A binder at this site must cover a chemically mixed surface, made mostly of β-strands, where exposed nonpolar side chains and glycines lie among charged groups that are costly to strip of water. The target is an Actinomycetota protein containing a putative pyridoxamine 5'-phosphate oxidase domain, and the binder is a nanobody. All structures and outcomes described here are computed predictions, and none is a measurement.

Target sequence: MGIAPLSIPVEPHDIGQQLHDRPFSYLITVCDGRSHVVALVPEVDGAVLRFVSTGKTSRRDVEANPFVTVVWPPSETSEYSLIADGRATVNGEGLSIVVGRAVLHRPA

Starting nanobody: QVQLQESGGGLVQAGGSLRLSCAASGSISRLNMMDWDRQAPGKQRELVATILESGYTYYADSVKGRFTISRDNAKNTVYLQMNSLKPEDTAVYYCNAYRYIGSGTVDPYWGQGTQVTVSS

Co-folded model of the target and the binder:
């Protein structure tokens, strides 16, 4: 059996275990069918991601649509990206995200 | 489809307790995340508590140690046990649920709300 899985589920509270060699993430917010993408590094606590500071667009998007995606690109040792979907709230000048679903995902 | 109906709200004196219930049509075991929000008059809606499919729970700092979220899949019901209630807990409480279909795709389900009033 030689074909690696396209996607591997990750328990949201175990995300931190996947991040040792992933130096940054992309935060994706969506409002009115338009996406906004920024490269940021969150703090991770169990299933919670915290961006201490974001731009105003990310916060405005979350106030209108709280569903966000965070992607950590592949590392030097793995072709898998880590993709987390969650619900965000504005917290000061940043965001807090409770992750509801996470997967490792590789190119097909 | 999942439809959510809250109950258990009411008037209670400060220091008292209430248990909110959120009955779901359909199976809540297929939902990635369920939460309770609240909105007080003139205030923004705030996240109170979350329970994930795994059983992992999250609480806002303002309610930690006083509120407990739980679920009973056999009854298709999510609960919020609220103890040591304070007047600042007065709000409409909403139960919400989310099914994540694929990366970046979510089906949200919104409750109708139940009023909690805590008198001093």
């Amino acid at each position: 059996m030689g074909i690696a899985p396209l996607s591997i589920p990750v328990e949201p509270h175990d995300i931190g275990q996947q991040l040792h060699d992933r130096p940054f993430s992309y935060l994706i917010t969506v409002c009115d069918g338009r996406s906004h993408v920024v490269a940021l590094v969150p703090e991770v606590d169990g299933a919670v991601l915290r961006f201490v500071s974001t731009g105003k667009t990310s916060r405005r998007d979350v106030e209108a649509n709280p569903f966000v995606t965070v992607v950590w690109p592949p590392s030097e040792t793995s072709e898998y990206s880590l993709i987390a979907d969650g619900r965000a709230t504005v917290n000061g000048e940043g965001l807090s995200i409770v992750v509801g679903r996470a997967v490792l995902h590789r190119p097909a | 489809q999942v439809q959510l109906q809250e109950s258990g709200g009411g008037l209670v004196q400060a220091g008292g307790s209430l248990r909110l219930s959120c009955a779901a049509s359909g199976s809540i075991s297929r939902l990635n995340m369920m939460d309770w929000d609240r909105q007080a008059p003139g205030k923004q809606r705030e996240l109170v508590a979350t329970i994930l499919e795994s059983g992992y729970t999250y609480y806002a700092d303002s309610v930690k140690g006083r509120f407990t979220i739980s679920r009973d899949n056999a009854k298709n019901t999510v609960y919020l046990q609220m103890n040591s209630l304070k007047p600042e807990d007065t709000a409409v409480y909403y139960c919400n649920a989310y099914r994540y279909i694929g990366s970046g795709t979510v089906d949200p389900y919104w409750g109708q709300g139940t009023q909690v009033t805590v008198s001093s």

Numbering is sequential along each chain, without an antibody numbering scheme. Substitutions always refer to the binder. Each design is made from, and compared with, the best design so far, called the parent.

## Design 1: T50I/Y98W

Binder Thr50 in CDR2 rests against target Val98, while Tyr98 in CDR3 contacts target Phe67 and hydrogen-bonds to Arg87. With T50I/Y98W, predicted affinity is essentially unchanged, and the starting nanobody remains the parent. Both new side chains keep the same partners, the hydrogen bond disappears, and binder Leu47 reaches target Thr89. Either that bond matters little or added nonpolar contact offsets its loss.

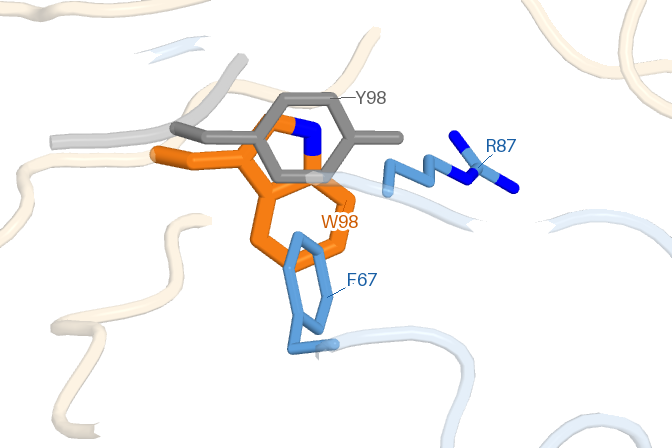
Y98W beside target Phe67 and Arg87, with the old side chain in gray, the new one in orange and target residues in blue. Here and below, any dashes link polar atoms that lie close in one sampled model; some don't hold up in repeat predictions, and the text doesn't count them.

## Design 2: S54G

S54G removes a CDR2 side chain that only grazes target Glu11 and His13. The substitution is predicted to be tolerated, without gain, and is not kept. Glycine makes no stable target contact, suggesting that the serine contributes little.

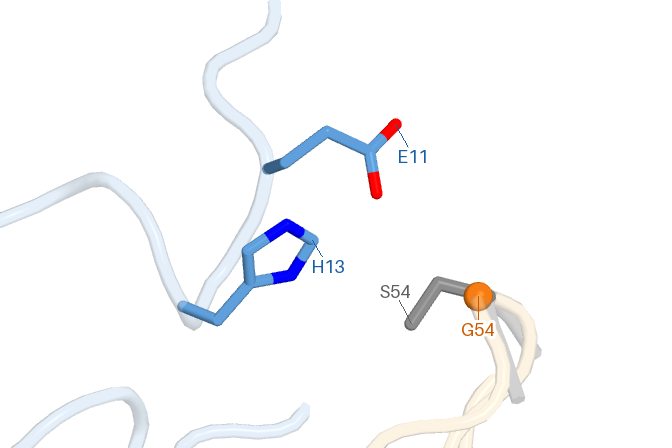
S54G near target Glu11 and His13.

## Design 3: L52N/Y98L

L52N/Y98L replaces the CDR2 leucine lying against target Pro12 and the tyrosine spanning target Phe67 and Arg87. Predicted affinity falls sharply. Binder Asn52 hardly reaches the proline, Leu98 retains only target Phe67, and Met33 shifts from target Val98 to Gly100. A new hydrogen bond from binder Ser54 to target Glu11 apparently cannot make up for the reduced packing, although the two substitutions cannot be judged separately.

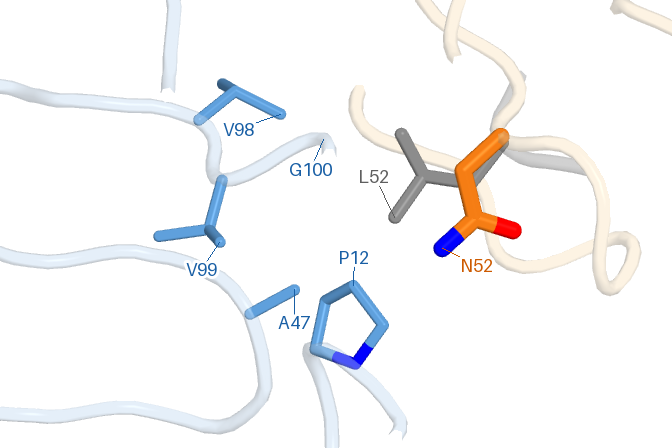
L52N with target Pro12, Ala47, Val98, Val99 and Gly100.

## Design 4: I101P

I101P alters a CDR3 isoleucine in marginal contact with target Arg101. The modelled interface improves, and this design becomes the parent. The proline's contact is just as marginal, so direct interactions do not explain the gain. Its ring restricts the backbone and may help hold the loop in its bound shape.

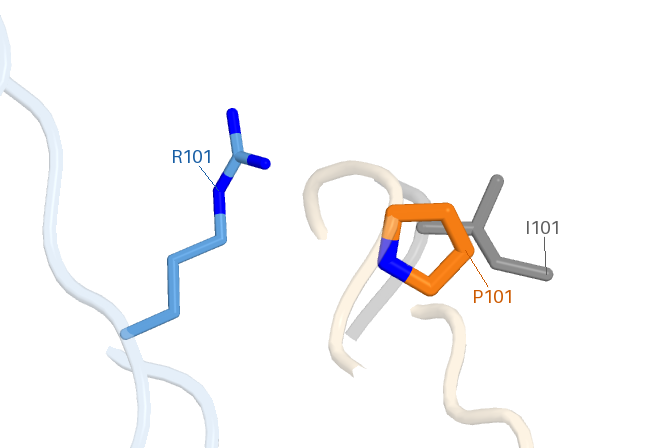
I101P next to target Arg101.

## Design 5: Y98F/Y100F

Y98F/Y100F removes the hydroxyls from both central CDR3 tyrosines. Binder Tyr98 contacts target Phe67 and hydrogen-bonds to Arg87, while Tyr100 covers target Asp85, Gly86, Gly100 and Arg101. The design is predicted to bind more tightly and becomes the parent.

Binder Phe98 keeps both partners without the hydrogen bond, and Phe100 adds target Phe67 to the residues it covers. Plain rings may fit this patch more closely and cost less to desolvate, but the credit belongs to the pair.

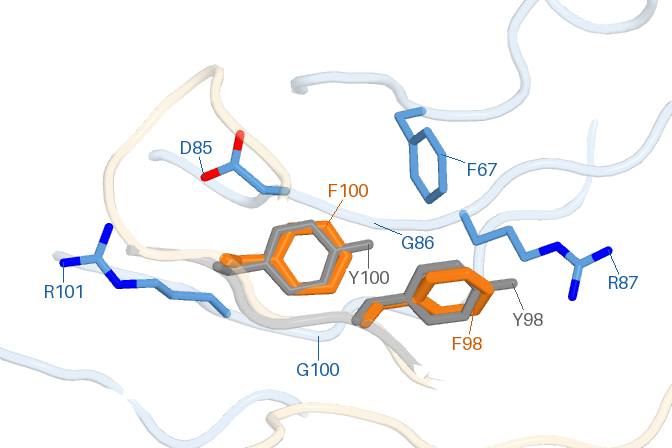
Y98F/Y100F against target Phe67, Asp85, Gly86, Arg87, Gly100 and Arg101.

## Design 6: M33L/Y58M

Binder Met33 in CDR1 touches target Val98, and Tyr58 in CDR2 touches target Val48 and Val98. M33L/Y58M is computed to be unfavorable. The replacements keep these partners, but binder Thr50, Leu52 and Tyr56 lose target Val98, Pro12 and Gly46, respectively. The altered side-chain shapes may unseat CDR2 even though both are nonpolar.

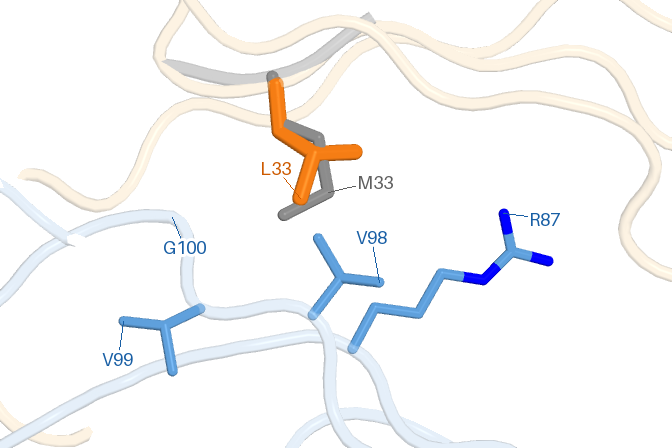
M33L with target Arg87, Val98, Val99 and Gly100.

## Design 7: F100R

F100R puts a positive charge in place of the binder ring covering target Phe67, Asp85, Gly86, Gly100 and Arg101. The substitution is predicted to be severely damaging. No reliable binding geometry emerges, so new contacts cannot be assigned. Although arginine could in principle pair with target Asp85, loss of the ring and repulsion from target Arg101 plausibly outweigh that opportunity.

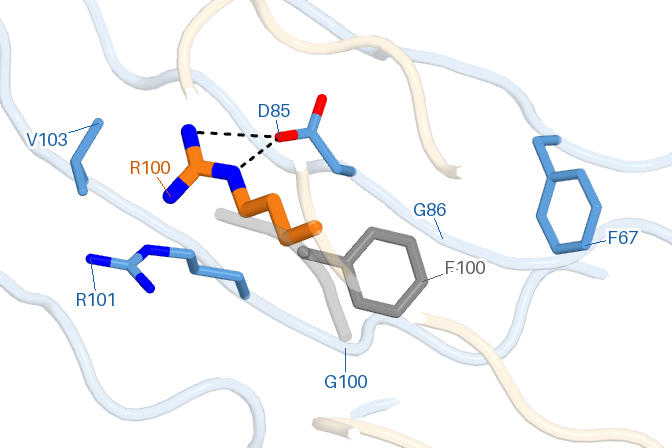
F100R with target Phe67, Asp85, Gly86, Gly100, Arg101 and Val103.

## Design 8: M33R/Y58W

M33R/Y58W introduces a charge at the methionine touching target Val98 and enlarges the tyrosine over target Val48 and Val98. Predicted affinity falls steeply, and the placement of the nanobody becomes too uncertain to interpret. An arginine between a valine and nearby target Arg87 could be responsible, as could the bulk of tryptophan.

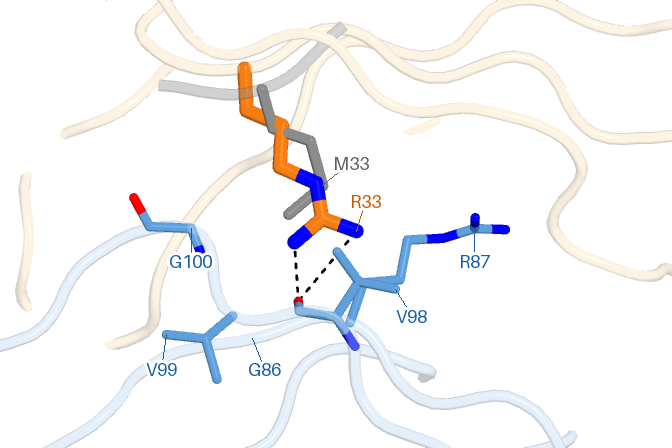
M33R with target Gly86, Arg87, Val98, Val99 and Gly100.

## Design 9: L52Y

L52Y enlarges the CDR2 side chain that meets target Pro12. This design is predicted to bind more weakly. Tyrosine keeps the proline contact, reaches target Ala47 and hydrogen-bonds to the backbone of target Val99. However, binder Tyr56 loses target Gly46 and Ala47, including a hydrogen bond to the Ala47 backbone, and binder Arg45 approaches the like-charged target Arg87. The larger ring seems to gain its contacts at a neighbor's expense.

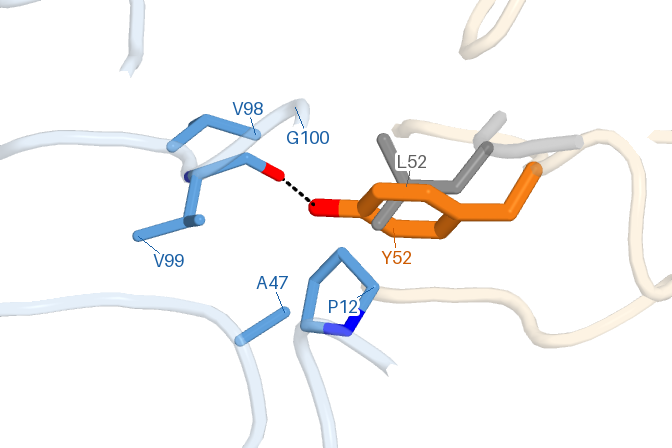
L52Y with target Pro12, Ala47, Val98, Val99 and Gly100.

## Design 10: N96E/F98W

Binder Asn96, at the base of CDR3, only brushes target Arg87, while Phe98 lies against target Phe67 and Arg87. With N96E/F98W, the modelled interface deteriorates markedly. Glu96 forms a salt bridge with the arginine and Trp98 extends to target Pro66, but binder Gly104 loses its backbone hydrogen bond to target Asp85, and Trp110 leaves target Phe67.

Tryptophan is tolerated in design 1, in a different background. The glutamate may therefore be crowding an arginine already paired with binder Asp35 and Asp37, though neither substitution is isolated.

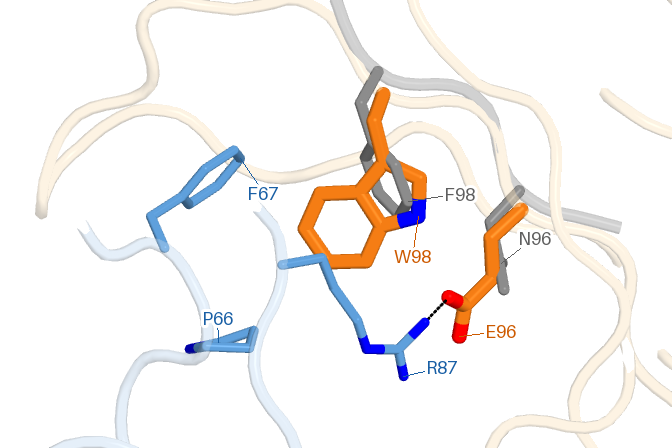
N96E/F98W beside target Pro66, Phe67 and Arg87.

## Design 11: F100S

F100S trims the binder ring spanning target Phe67, Asp85, Gly86, Gly100 and Arg101 to a small polar group. It is computed to be strongly unfavorable. Serine hydrogen-bonds to target Asp85 and, through its backbone, to Arg101. Binder Phe98 takes over part of the vacated surface, while Tyr56 loses target Gly46 and Ala47. Together with F100R, this suggests that the patch needs a broad, flat side chain, for which hydrogen bonds are a poor replacement.

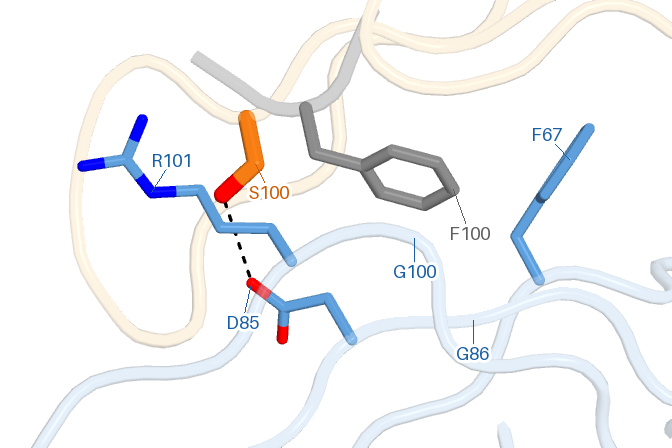
F100S with target Phe67, Asp85, Gly86, Gly100 and Arg101.

## Design 12: D35A/F98L

D35A/F98L replaces a CDR1 aspartate that forms a salt bridge with target Arg87, along with the ring contacting target Phe67 and Arg87. Predicted affinity falls. The bridge is gone, although binder Asn96 now hydrogen-bonds to the arginine. Leu98 keeps both partners, but binder Phe100 and Trp110 lose target Phe67, and Thr50 loses target Val98. Weaker charge pairing and a loosened aromatic cluster are both plausible causes.

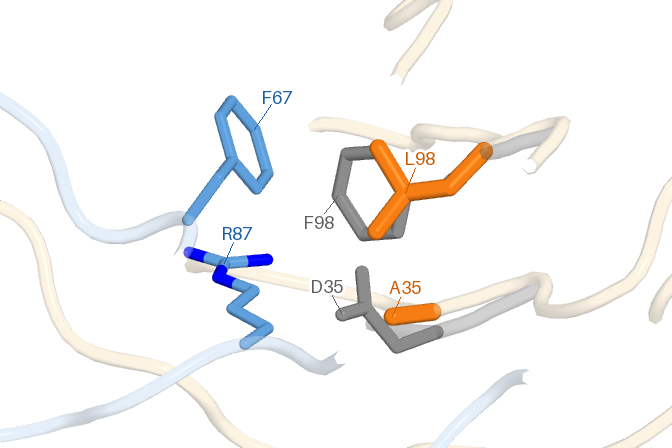
D35A/F98L near target Phe67 and Arg87.

## Design 13: G104D

G104D adds an acidic side chain to the CDR3 glycine whose backbone hydrogen-bonds to target Asp85. The design is predicted to bind much more weakly. The bond is lost, and the new aspartate has no persistent target contact. Repulsion between the carboxylates may push the loop away, or the loop may need a backbone conformation that suits glycine.

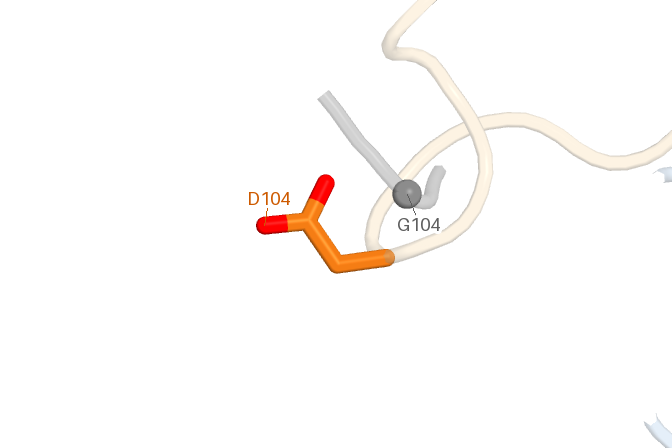
G104D, with the old binder superimposed on the new pose and no target residue close enough to be drawn.

## Design 14: Y58T/T105S

Binder Tyr58 lies over target Val48 and Val98, and Thr105 in CDR3 skims target Asp85. Y58T/T105S is predicted to be advantageous and becomes the parent. Thr58 retains both valines, and Ser105 remains peripheral, so the contacts offer no clear explanation. A compact, branched side chain may fit the valines more easily, but either substitution could supply the gain.

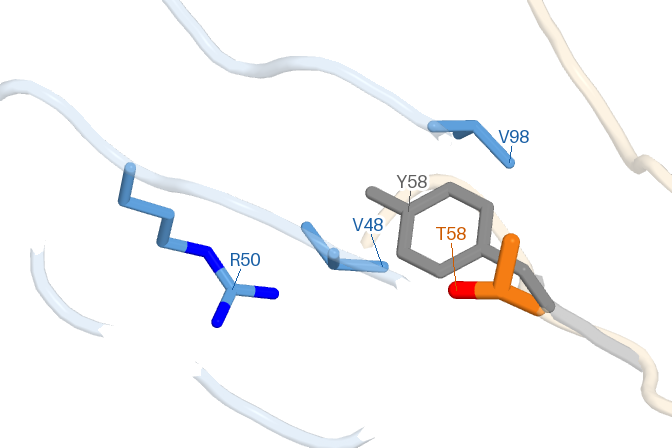
Y58T with target Val48, Arg50 and Val98.

## Design 15: T58Y/G102S

T58Y/G102S restores tyrosine in place of the threonine touching target Val48 and Val98, and alters a CDR3 glycine at the fringe of target Asp85 and Arg101. The modelled interface deteriorates sharply. Binder Tyr58 touches only target Val48, and Ser102 gains a backbone hydrogen bond to target Arg101. Binder Phe100 loses its own backbone bond to that arginine and its contact with target Phe67, while Gly104 releases target Asp85. Since earlier parents accommodate Tyr58, distortion of CDR3 by the serine is a likely, though unproven, contributor.

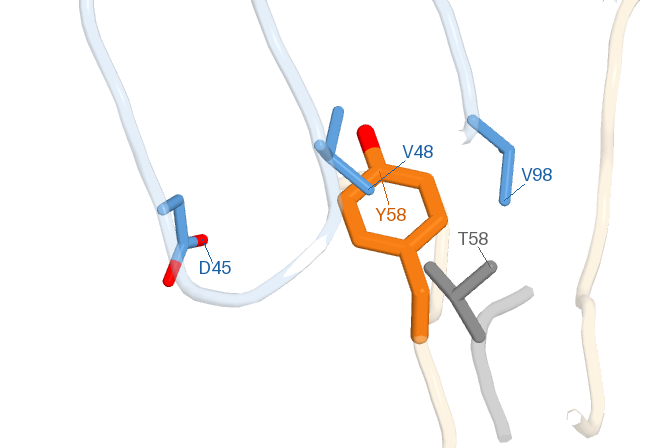
T58Y with target Asp45, Val48 and Val98.

## Design 16: L52E/F100Y

L52E/F100Y places a charge at the leucine touching target Pro12 and returns a hydroxyl to the ring over target Phe67, Asp85, Gly86, Gly100 and Arg101. The pair is predicted to be highly damaging, and the nanobody shifts on the target.

Binder Glu52 hydrogen-bonds to target His13 but sits near the like-charged Glu11. Binder Tyr100 hydrogen-bonds to the backbone of target Gly86 and loses target Phe67, while Tyr56 loses target Ala47. The starting nanobody also carries Tyr100, so charge repulsion at position 52 is the more plausible source of the shift.

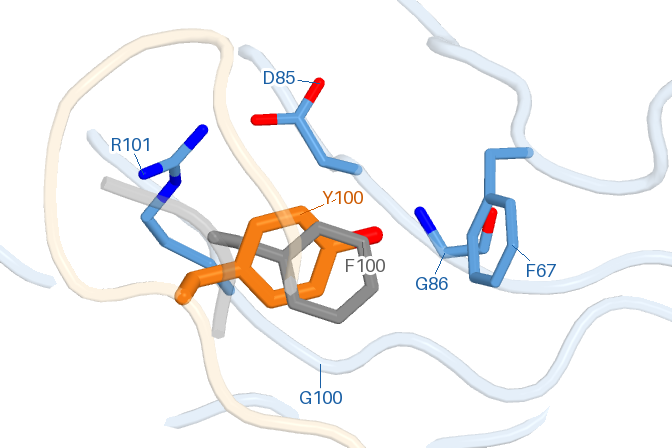
F100Y with target Phe67, Asp85, Gly86, Gly100 and Arg101.

## What the predictions favor

The best overall is design 14, which carries Y58T/Y98F/Y100F/I101P/T105S. Its interface is modelled with confidence, and its predicted affinity is far above that of the starting nanobody.

Final nanobody: QVQLQESGGGLVQAGGSLRLSCAASGSISRLNMMDWDRQAPGKQRELVATILESGYTTYADSVKGRFTISRDNAKNTVYLQMNSLKPEDTAVYYCNAFRFPGSGSVDPYWGQGTQVTVSS

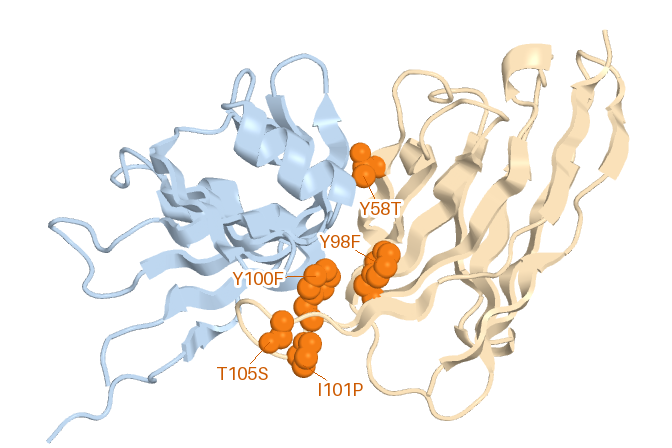
The final complex, with the target in pale blue, the binder in pale orange and side chains that differ from the start as orange spheres.

The predictions favor an aromatic center, with phenylalanines at binder positions 98 and 100 covering target Phe67 and the adjoining surface around Gly86 and Gly100. Binder Val106, Pro108 and Trp110 also contact target Phe67, while Asp35 and Asp37 pair with target Arg87. CDR3 fares best with proline at 101 and glycines at 102 and 104, the latter hydrogen-bonding to target Asp85.

On the other flank, the models favor moderately sized, uncharged side chains: binder Met33, Thr50 and Thr58 around target Val98, and Leu52 against target Pro12, leaving Tyr56 room to reach the backbone of target Ala47. Binder position 54 appears less demanding.

The predictions argue against small or positively charged residues at binder position 100, an acid at 104, and bulky or polar replacements at 52. Added charges at 33 and 96 are also suspect, though tested only in pairs. On this surface, a new hydrogen bond or salt bridge is not expected to improve affinity if it costs existing nonpolar packing and backbone contacts.